The target is a tellurite resistance protein TehB homolog from Gammaproteobacteria: MSVTHASTVTPAALITEFAWPNSCFDGLKVLDLACGSGRNGLWFLAQGAEVTFIDRDLSAMSHMEHINAHKYQWDLEAEAAPSLPIEQYDIVLVFNYLHRPLWPQIISAVKATGVIVYETFTAQQAQIGRPRNPDFLLTENELKSVFANWQSLHYFEGQLCDPQSTSISYKAQLIARKPKT

The starting design is a 92-residue minibinder: GLGLPKSQLIKLQTQLFAKYKRETGLSIEEIVQIIAKELELTERQTGAFLAYAKQMAEIYELEAAGKYHSLNEKKEIEEEAKARGETVDFNN

Backbone model:
């Protein structure tokens, strides 16, 4: 069974279809990195999580206010950017965003036994649309390799099709648990 | 609520919102209130749903117009425009 990513305005199917062991997310800290519209972080917020939203441009979230939502307009690729806090998040979400120099900070931000949810474009995407720049495209098995020492809970790499719009994309999807040490 | 797990309730909220948004001319607030009553949402659930609905309606308009882009796509578009001596405003 493949997980499909239907649109950029609804929560990702990878998130909503995964068999989370949690009955709710009360007391958990979630990071929605390069969050854009916040579609994925909002799914966790609605279920009781404390959610941090980071994007260089938060205009898509300008009207969203909630006591458990923390919004930061940061360009984490800028030389003077603040560092991500170390081991603060139970769940880190990275969707449609690839900046390889940030990987050490992303990894460090996940708590021991915390989970990363990572979905973004692979090289085949350049043949059908954006992004085309190789800097924004995963190579074959790259995401799997980066997290090879984490416990893999889900991995897919290949073509995804939106069942409603029939839109096609090429992505890798990973859900992985950080080891205790 | 209706005794559903939270993840199923949120999925149902999203499906109903899309249905009412497509089929009626009601405001976001009106649709959220109808759904909140139908699904017996708490005040906290209703507030989170309204925030979600307002956020998604703005992005839905941009997506329909072909103007919504992920961060990497925006950077790519900006780089191409810069090479032509132009700038891009994604908020217009």
């Amino acid at each position: 069974m493949s997980v499909t990513h239907a649109s950029t305005v609804t929560p990702a199917a990878l998130i909503t279809e995964f068999a989370w062991p949690n009955s709710c997310f009360d007391g958990l800290k979630v990071l929605d990195l390069a969050c854009g519209s916040g579609r994925n972080g909002l799914w966790f917020l609605a279920q009781g999580a404390e959610v941090t939203f980071i994007d260089r441009d938060l205009s898509a979230m300008s009207h969203m206010e909630h006591i458990n939502a923390h919004k930061y307009q940061w360009d984490l690729e800028a030389e003077a950017a603040p560092s991500l806090p170390i081991e603060q998040y139970d769940i880190v979400l990275v969707f449609n965003y690839l900046h390889r120099p940030l990987w050490p900070q992303i990894i460090s931000a996940v708590k021991a036994t915390g989970v990363i949810v990572y979905e973004t474009f692979t090289a085949q995407q350049a043949q059908i649309g954006r992004p085309r720049n190789p800097d924004f495209l995963l190579t074959e098995n790259e995401l799997k390799s980066v997290f090879a020492n984490w416990q893999s809970l889900h991995y897919f790499e290949g073509q995804l099709c939106d069942p409603q719009s029939t839109s096609i994309s090429y992505k890798a999807q990973l859900i992985a648990r950080k080891p205790k040490t | 609520g209706l005794g559903l797990p939270k993840s199923q309730l949120i999925k149902l909220q999203t499906q109903l919102f899309a249905k009412y948004k497509r089929e009626t001319g009601l405001s976001i607030e009106e649709i959220v209130q109808i759904i909140a009553k139908e699904l017996e949402l708490t005040e906290r659930q209703t507030g989170a749903f309204l925030a979600y609905a307002k956020q998604m309606a703005e992005i839905y308009e941009l997506e329909a117009a072909g103007k919504y882009h992920s961060l990497n796509e925006k950077k790519e578009i900006e780089e191409e425009a810069k090479a032509r001596g132009e700038t891009v405003d994604f908020n217009n």

The site is made mostly of target loops, together with a helix that carries Leu42, Trp43, Leu45 and Ala46. The loops offer nonpolar side chains such as Val9, Met64 and Phe136, and charged ones such as Asp57 and Arg130.

Every structure and outcome here reflects how a prediction model sees the interface, and none comes from a laboratory. Each mutant carries replacements in the binder and is compared with its parent, the best design up to that point.

Does Q55H leave binding intact? Yes, predicted binding is essentially untouched, and the starting design remains the parent. An imidazole ring replaces an amide in the binder's third helix, but neither design can be placed reliably on the target, so there are no contacts to compare.

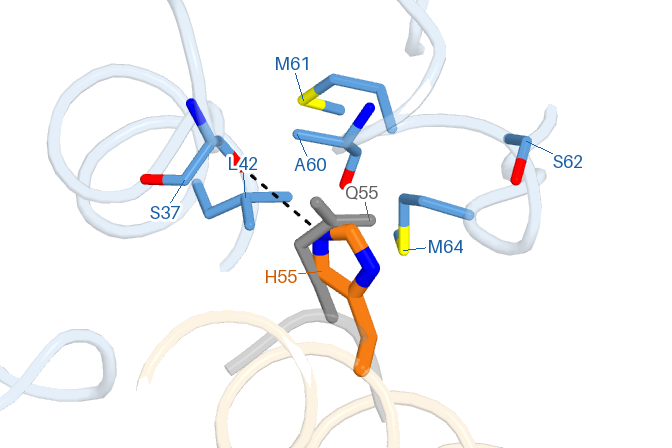
Q55H, with the old side chain in gray, the new one in orange, and target residues including Ser37, Leu42 and Met64 in blue. These views use one predicted model apiece and draw its polar contacts as dashes; some don't hold up in repeat predictions, and the text doesn't count them.

Briefly, what does S7P do to binding? Nothing appreciable is predicted, and it is not kept. Proline restricts the backbone in the binder's first helix, yet the binder's position stays uncertain.

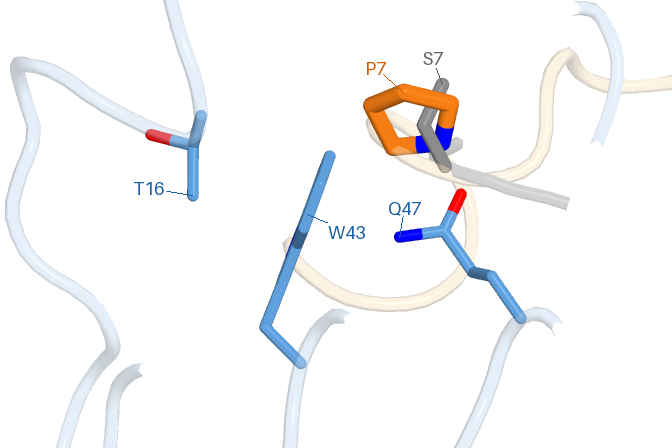
S7P, with target residues Thr16, Trp43 and Gln47.

Is the E76Y mutant a weaker or stronger partner for the target? Weaker, the prediction suggests. The binder's fourth helix trades a negative charge for an aromatic ring. With no dependable pose for either design, contacts cannot explain the decline.

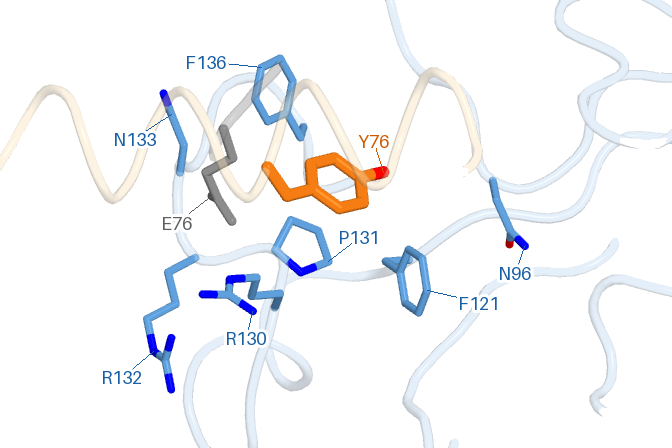
E76Y, with target residues including Arg130, Pro131 and Phe136.

Would one expect I59M to bind less well than the parent? No, comparable binding is expected, and the parent stays. A branched nonpolar side chain in the third helix becomes a flexible one, and the binder still has no settled placement.

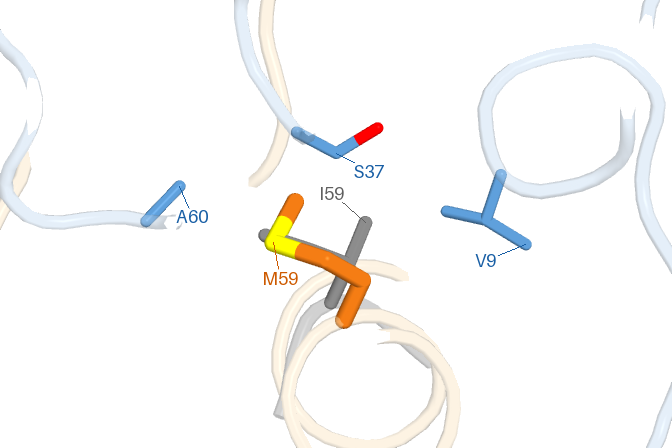
I59M, with target residues Val9, Ser37 and Ala60.

Do K6A and Y68L together compromise binding? No, they bring a large predicted improvement, and this mutant becomes the parent. The binder now takes a defined position. Its Ala6, in the first helix, forms a backbone-to-backbone hydrogen bond with target Ser23 and rests against target Cys24 and Gln47. Its Leu68, in a loop, just grazes target Thr8, Val9 and Ser37. Both new side chains are smaller and less polar, which may let the surfaces meet more easily, but neither replacement can be credited alone.

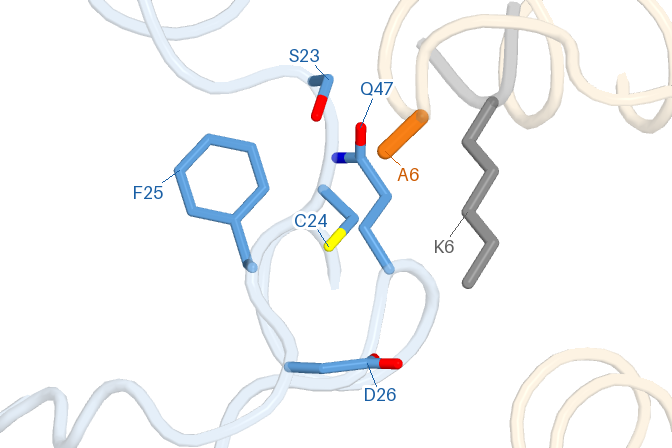
K6A, with target residues including Ser23, Cys24 and Gln47.

Is A51Q predicted to improve on this parent? No, the two are roughly equal, and alanine stays. In the binder's third helix, Ala51 lies against target His66, whereas Gln51 hydrogen-bonds to the backbone of target Glu65. Elsewhere, binder Lys75 stops packing against target Glu77. The gain and the losses may simply cancel.

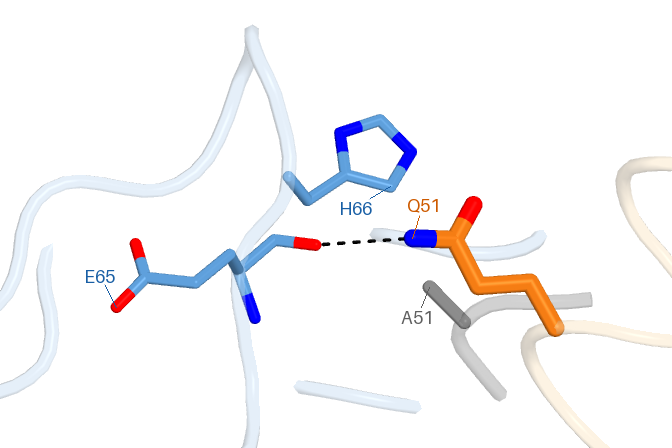
A51Q, with target residues Glu65 and His66.

Do L62W and E76Y leave binding intact? No, they severely impair predicted binding, and the pose becomes uncertain. In the parent, binder Leu62 in the third helix sits against target Ala60. Binder Glu76 forms a salt bridge with target Arg130, nestles against target Pro131, Arg132, Asn133 and Phe136, and hydrogen-bonds to the target backbone at Arg132 and Asn133. Tyrosine cannot supply that charge pairing, a plausible cause given that E76Y alone also sets back the starting design. The bulky tryptophan may add to the harm.

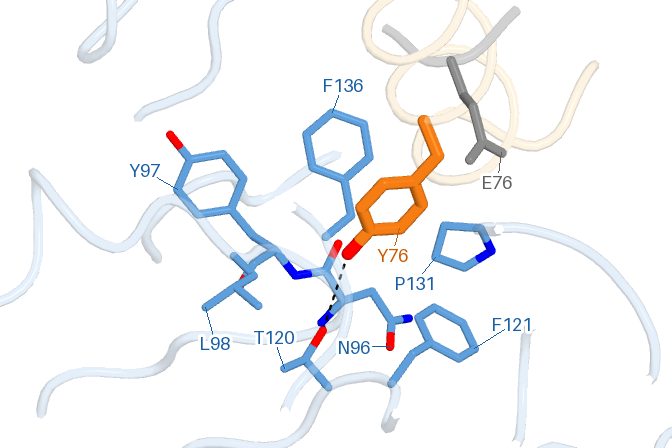
E76Y, with target residues including Tyr97, Pro131 and Phe136.

In brief, how does Q55H affect binding in the present parent? It is predicted to impair it greatly. Binder Gln55 hydrogen-bonds to the backbone of target Ser37 and Ala60 while lying against target Leu42 and Met64. Histidine keeps these contacts and adds target Met61, so the local picture does not explain the result. The losses are in the binder's first helix, where Ala6 gives up its hydrogen bond to target Ser23, and Ser7 and Ile10 part from target Gln47. Perhaps fitting the rigid ring shifts the whole binder. A replacement that looks neutral in a poorly placed design can be costly once there is an interface to disturb.

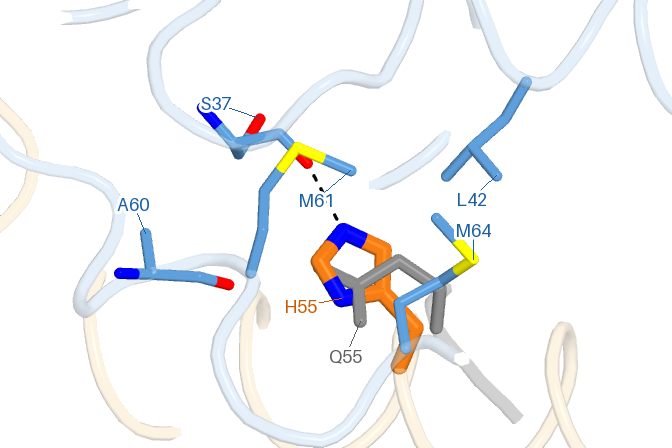
Q55H, with target residues Ser37, Leu42, Ala60, Met61 and Met64.

Does S7P make this parent a weaker or stronger partner? Stronger, according to the prediction, and it is carried forward. Binder Ser7 uses its backbone to hydrogen-bond with target Gln47, while Pro7 instead leans on target Phe25 and Trp43. Proline's ring often sits well against aromatic faces. That advantage probably needs an already positioned helix, which would explain its absence in the starting design.

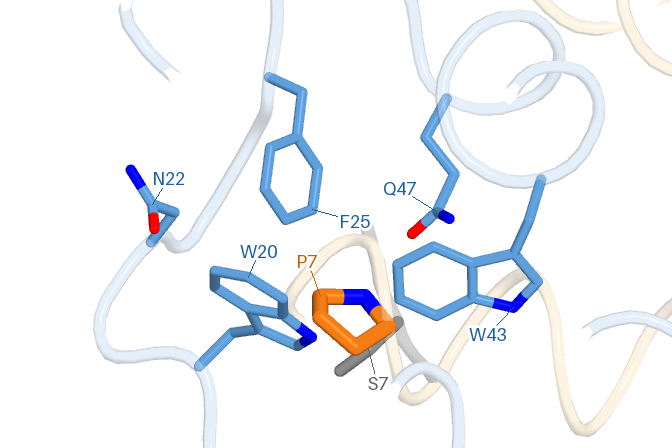
S7P, with target residues including Phe25, Trp43 and Gln47.

Would one expect a mutant with A51N and Q55F to bind less well than the parent? Yes, weaker binding is expected. Binder Asn51 only brushes target His66, where alanine rests against it. Binder Phe55 still meets target Leu42 and Met64 but cannot make glutamine's hydrogen bonds. Binder Ala6 shifts from target Phe25 to Cys24, and binder Ala48 and Tyr52 lose target Ala46 and Pro11, respectively. The missing hydrogen bonds are a likely cost, although this mutant cannot separate the two replacements.

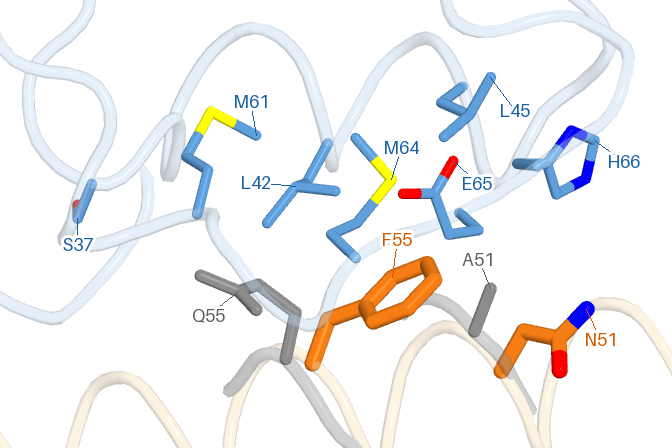
Q55F and A51N, with target residues including Leu42, Met64 and His66.

Does L68Q compromise binding relative to the parent? Yes, the predicted loss is large. Leucine in this binder loop only skims target Thr8, Val9 and Ser37, and glutamine still skims Thr8 and Ser37, so direct contacts explain little. However, binder Tyr52 and Met56 both come away from target Pro11. Leucine may help position the neighboring helix in a way that polar glutamine, and perhaps the original tyrosine, does not.

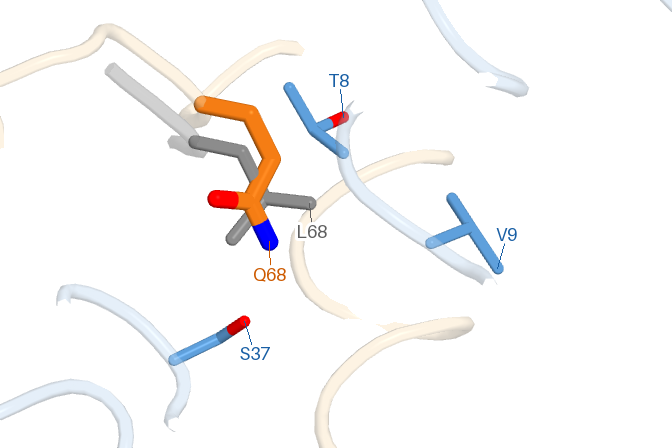
L68Q, with target residues Thr8, Val9 and Ser37.

Is N72I predicted to be an improvement on the parent? No, it is a long step backward. Binder Asn72, in the fourth helix, fits against target Tyr97 and Phe136 and hydrogen-bonds to the backbone of target Leu98. With isoleucine, the binder has no reliable pose. Aromatic neighbors might seem to invite a nonpolar residue, but this spot apparently favors a small amide that can satisfy the target backbone.

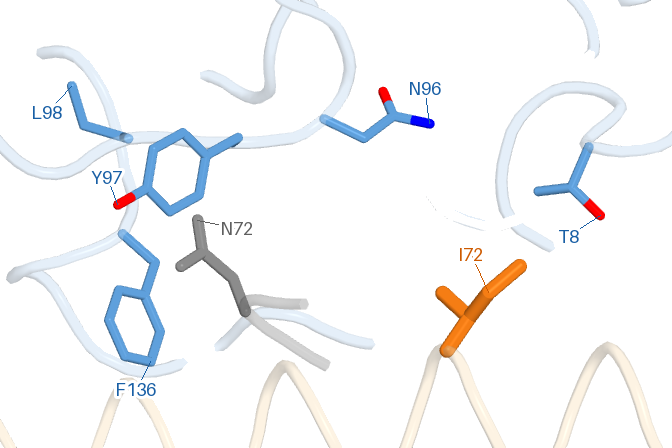
N72I laid onto the parent's pose, with target residues including Tyr97, Leu98 and Phe136.

Is binding left intact by Y60I and K74D? No, predicted binding falls sharply. Binder Tyr60, in the third helix, presses on target Val9, which isoleucine scarcely reaches. Binder Lys74, in the fourth, forms a salt bridge with target Asp57, whereas aspartate merely grazes target Arg56. Binder Asn91 also loses its hydrogen bond to target Ser59 and binder Ala6 leaves target Phe25, although binder Ile10 gains target Ala46. Reduced packing and a reversed charge could each be responsible.

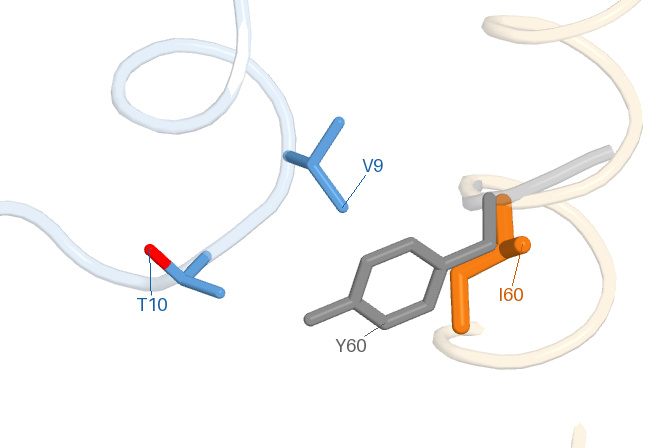
Y60I, with target residues Val9 and Thr10.

In short, what do P7S and I10K mean for binding? They are predicted to impair it. In the parent, binder Pro7 touches target Phe25 and Trp43, and binder Ile10 touches target Trp43 and Gln47. Neither new residue holds a consistent contact, and binder Ala6 loses its hold as well. The segment seems to rearrange, with binder Gly3, Leu4 and Leu9 meeting target Asp26, Ala46 and Trp43, respectively. Undoing the helpful proline probably contributes, while lysine's share is unknown.

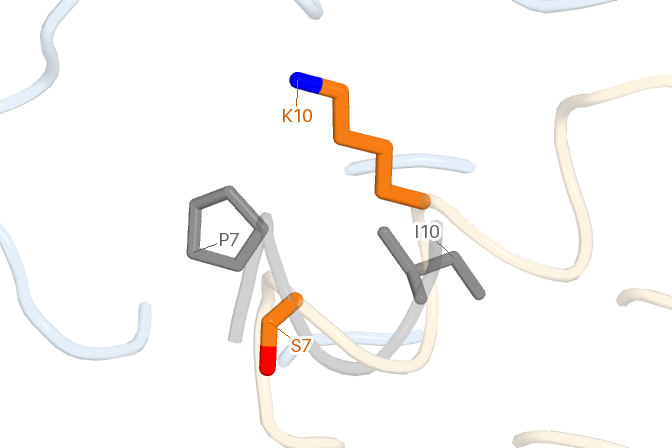
P7S and I10K, with the parent laid onto the mutant's pose and no target residues drawn.

Is the A48L mutant a weaker or stronger partner for the target? Stronger, as modelled, and it becomes the parent. In the binder's third helix, Ala48 reaches only target Ala46, while Leu48 spans target Leu45, Ala46 and His66. Binder Arg44 gains a hydrogen bond to the backbone of target Gly48, though binder Ala6 leaves target Phe25. The larger nonpolar side chain probably fills space that alanine leaves empty.

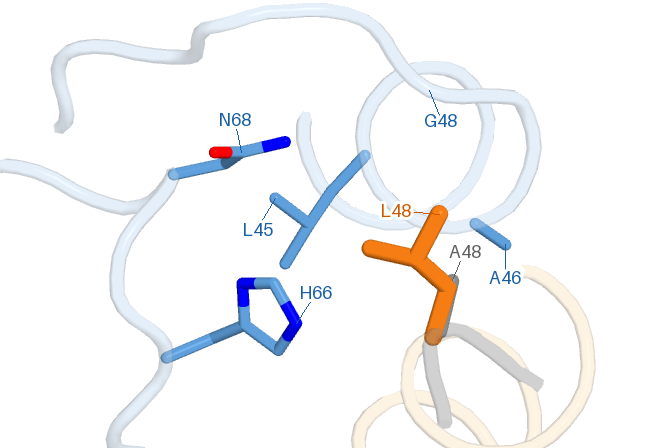
A48L, with target residues including Leu45, Ala46 and His66.

Should one expect I59E to bind less well than the parent? Yes, much weaker binding is expected. Binder Ile59 lies against target Val9, Ser37 and Arg39. Glutamate keeps the first two but loses the arginine, despite their opposite charges. Binder Met56 also leaves target Pro11, while binder Tyr60 picks up target His5. The likely penalty is a partly buried charge with no salt bridge to offset it.

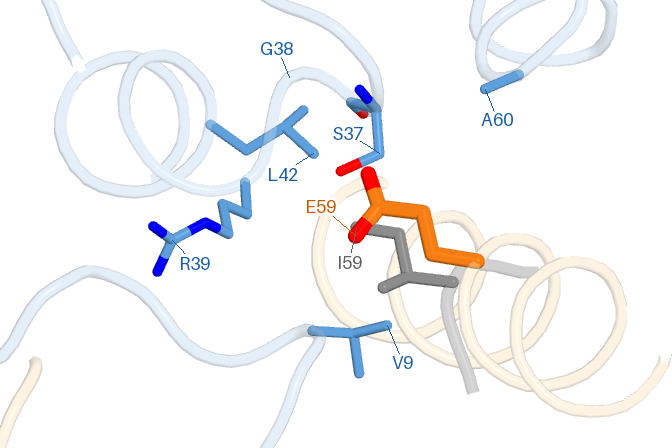
I59E, with target residues including Val9, Ser37 and Arg39.

Does Q55L compromise binding relative to the parent? Yes, it is predicted to compromise it heavily. Binder Leu55 retains the packing against target Leu42 and Met64 but forfeits the hydrogen bonds to target Ser37 and Ala60, and binder Met56 loses target Pro11. Taken with histidine and phenylalanine, this suggests that the position needs both glutamine's polar tip and its slim, flexible shape.

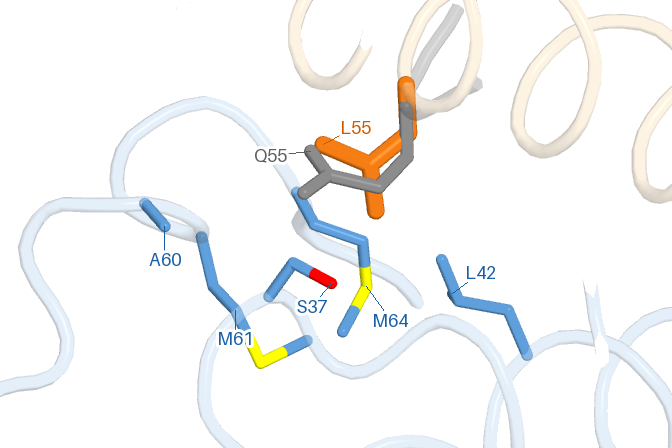
Q55L, with target residues Ser37, Leu42, Ala60, Met61 and Met64.

The best design overall carries K6A, S7P, A48L and Y68L. Its interface is modelled with confidence, and it is predicted to bind far better than the start.

Its sequence is: GLGLPAPQLIKLQTQLFAKYKRETGLSIEEIVQIIAKELELTERQTGLFLAYAKQMAEIYELEAAGKLHSLNEKKEIEEEAKARGETVDFNN

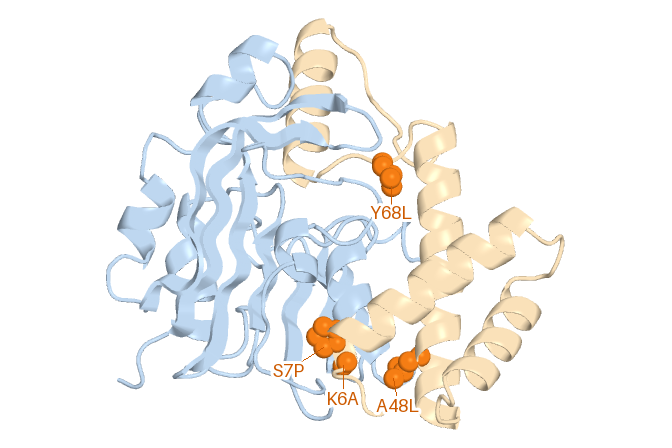
The whole final complex, with the target in pale blue, the binder in pale orange, and side chains that differ from the start as orange spheres.

The predictions favor a binder that engages this target with three helices. In the first, they favor compact nonpolar residues: Ala6 beside target Ser23, and Pro7 and Ile10 on target Trp43. In the third, they favor Leu48 against target Leu45 and Ala46, an uncharged side chain such as Ile59 by target Val9, and Gln55 bonding to the target backbone. Binder position 51 is more forgiving, accepting alanine or glutamine, while loop position 68 prefers leucine despite its light contact.

In the fourth helix, the favored side chains are polar: Asn72 for the backbone of target Leu98, Glu76 for target Arg130 and its loop, and probably Lys74 for target Asp57. The predictions argue against removing or reversing those charges, adding charge at binder position 59 or possibly 10, and putting a ring at 55. They also disfavor nonpolar replacements for the amides at binder positions 55 and 72, even though hydrophobic target residues lie right beside them.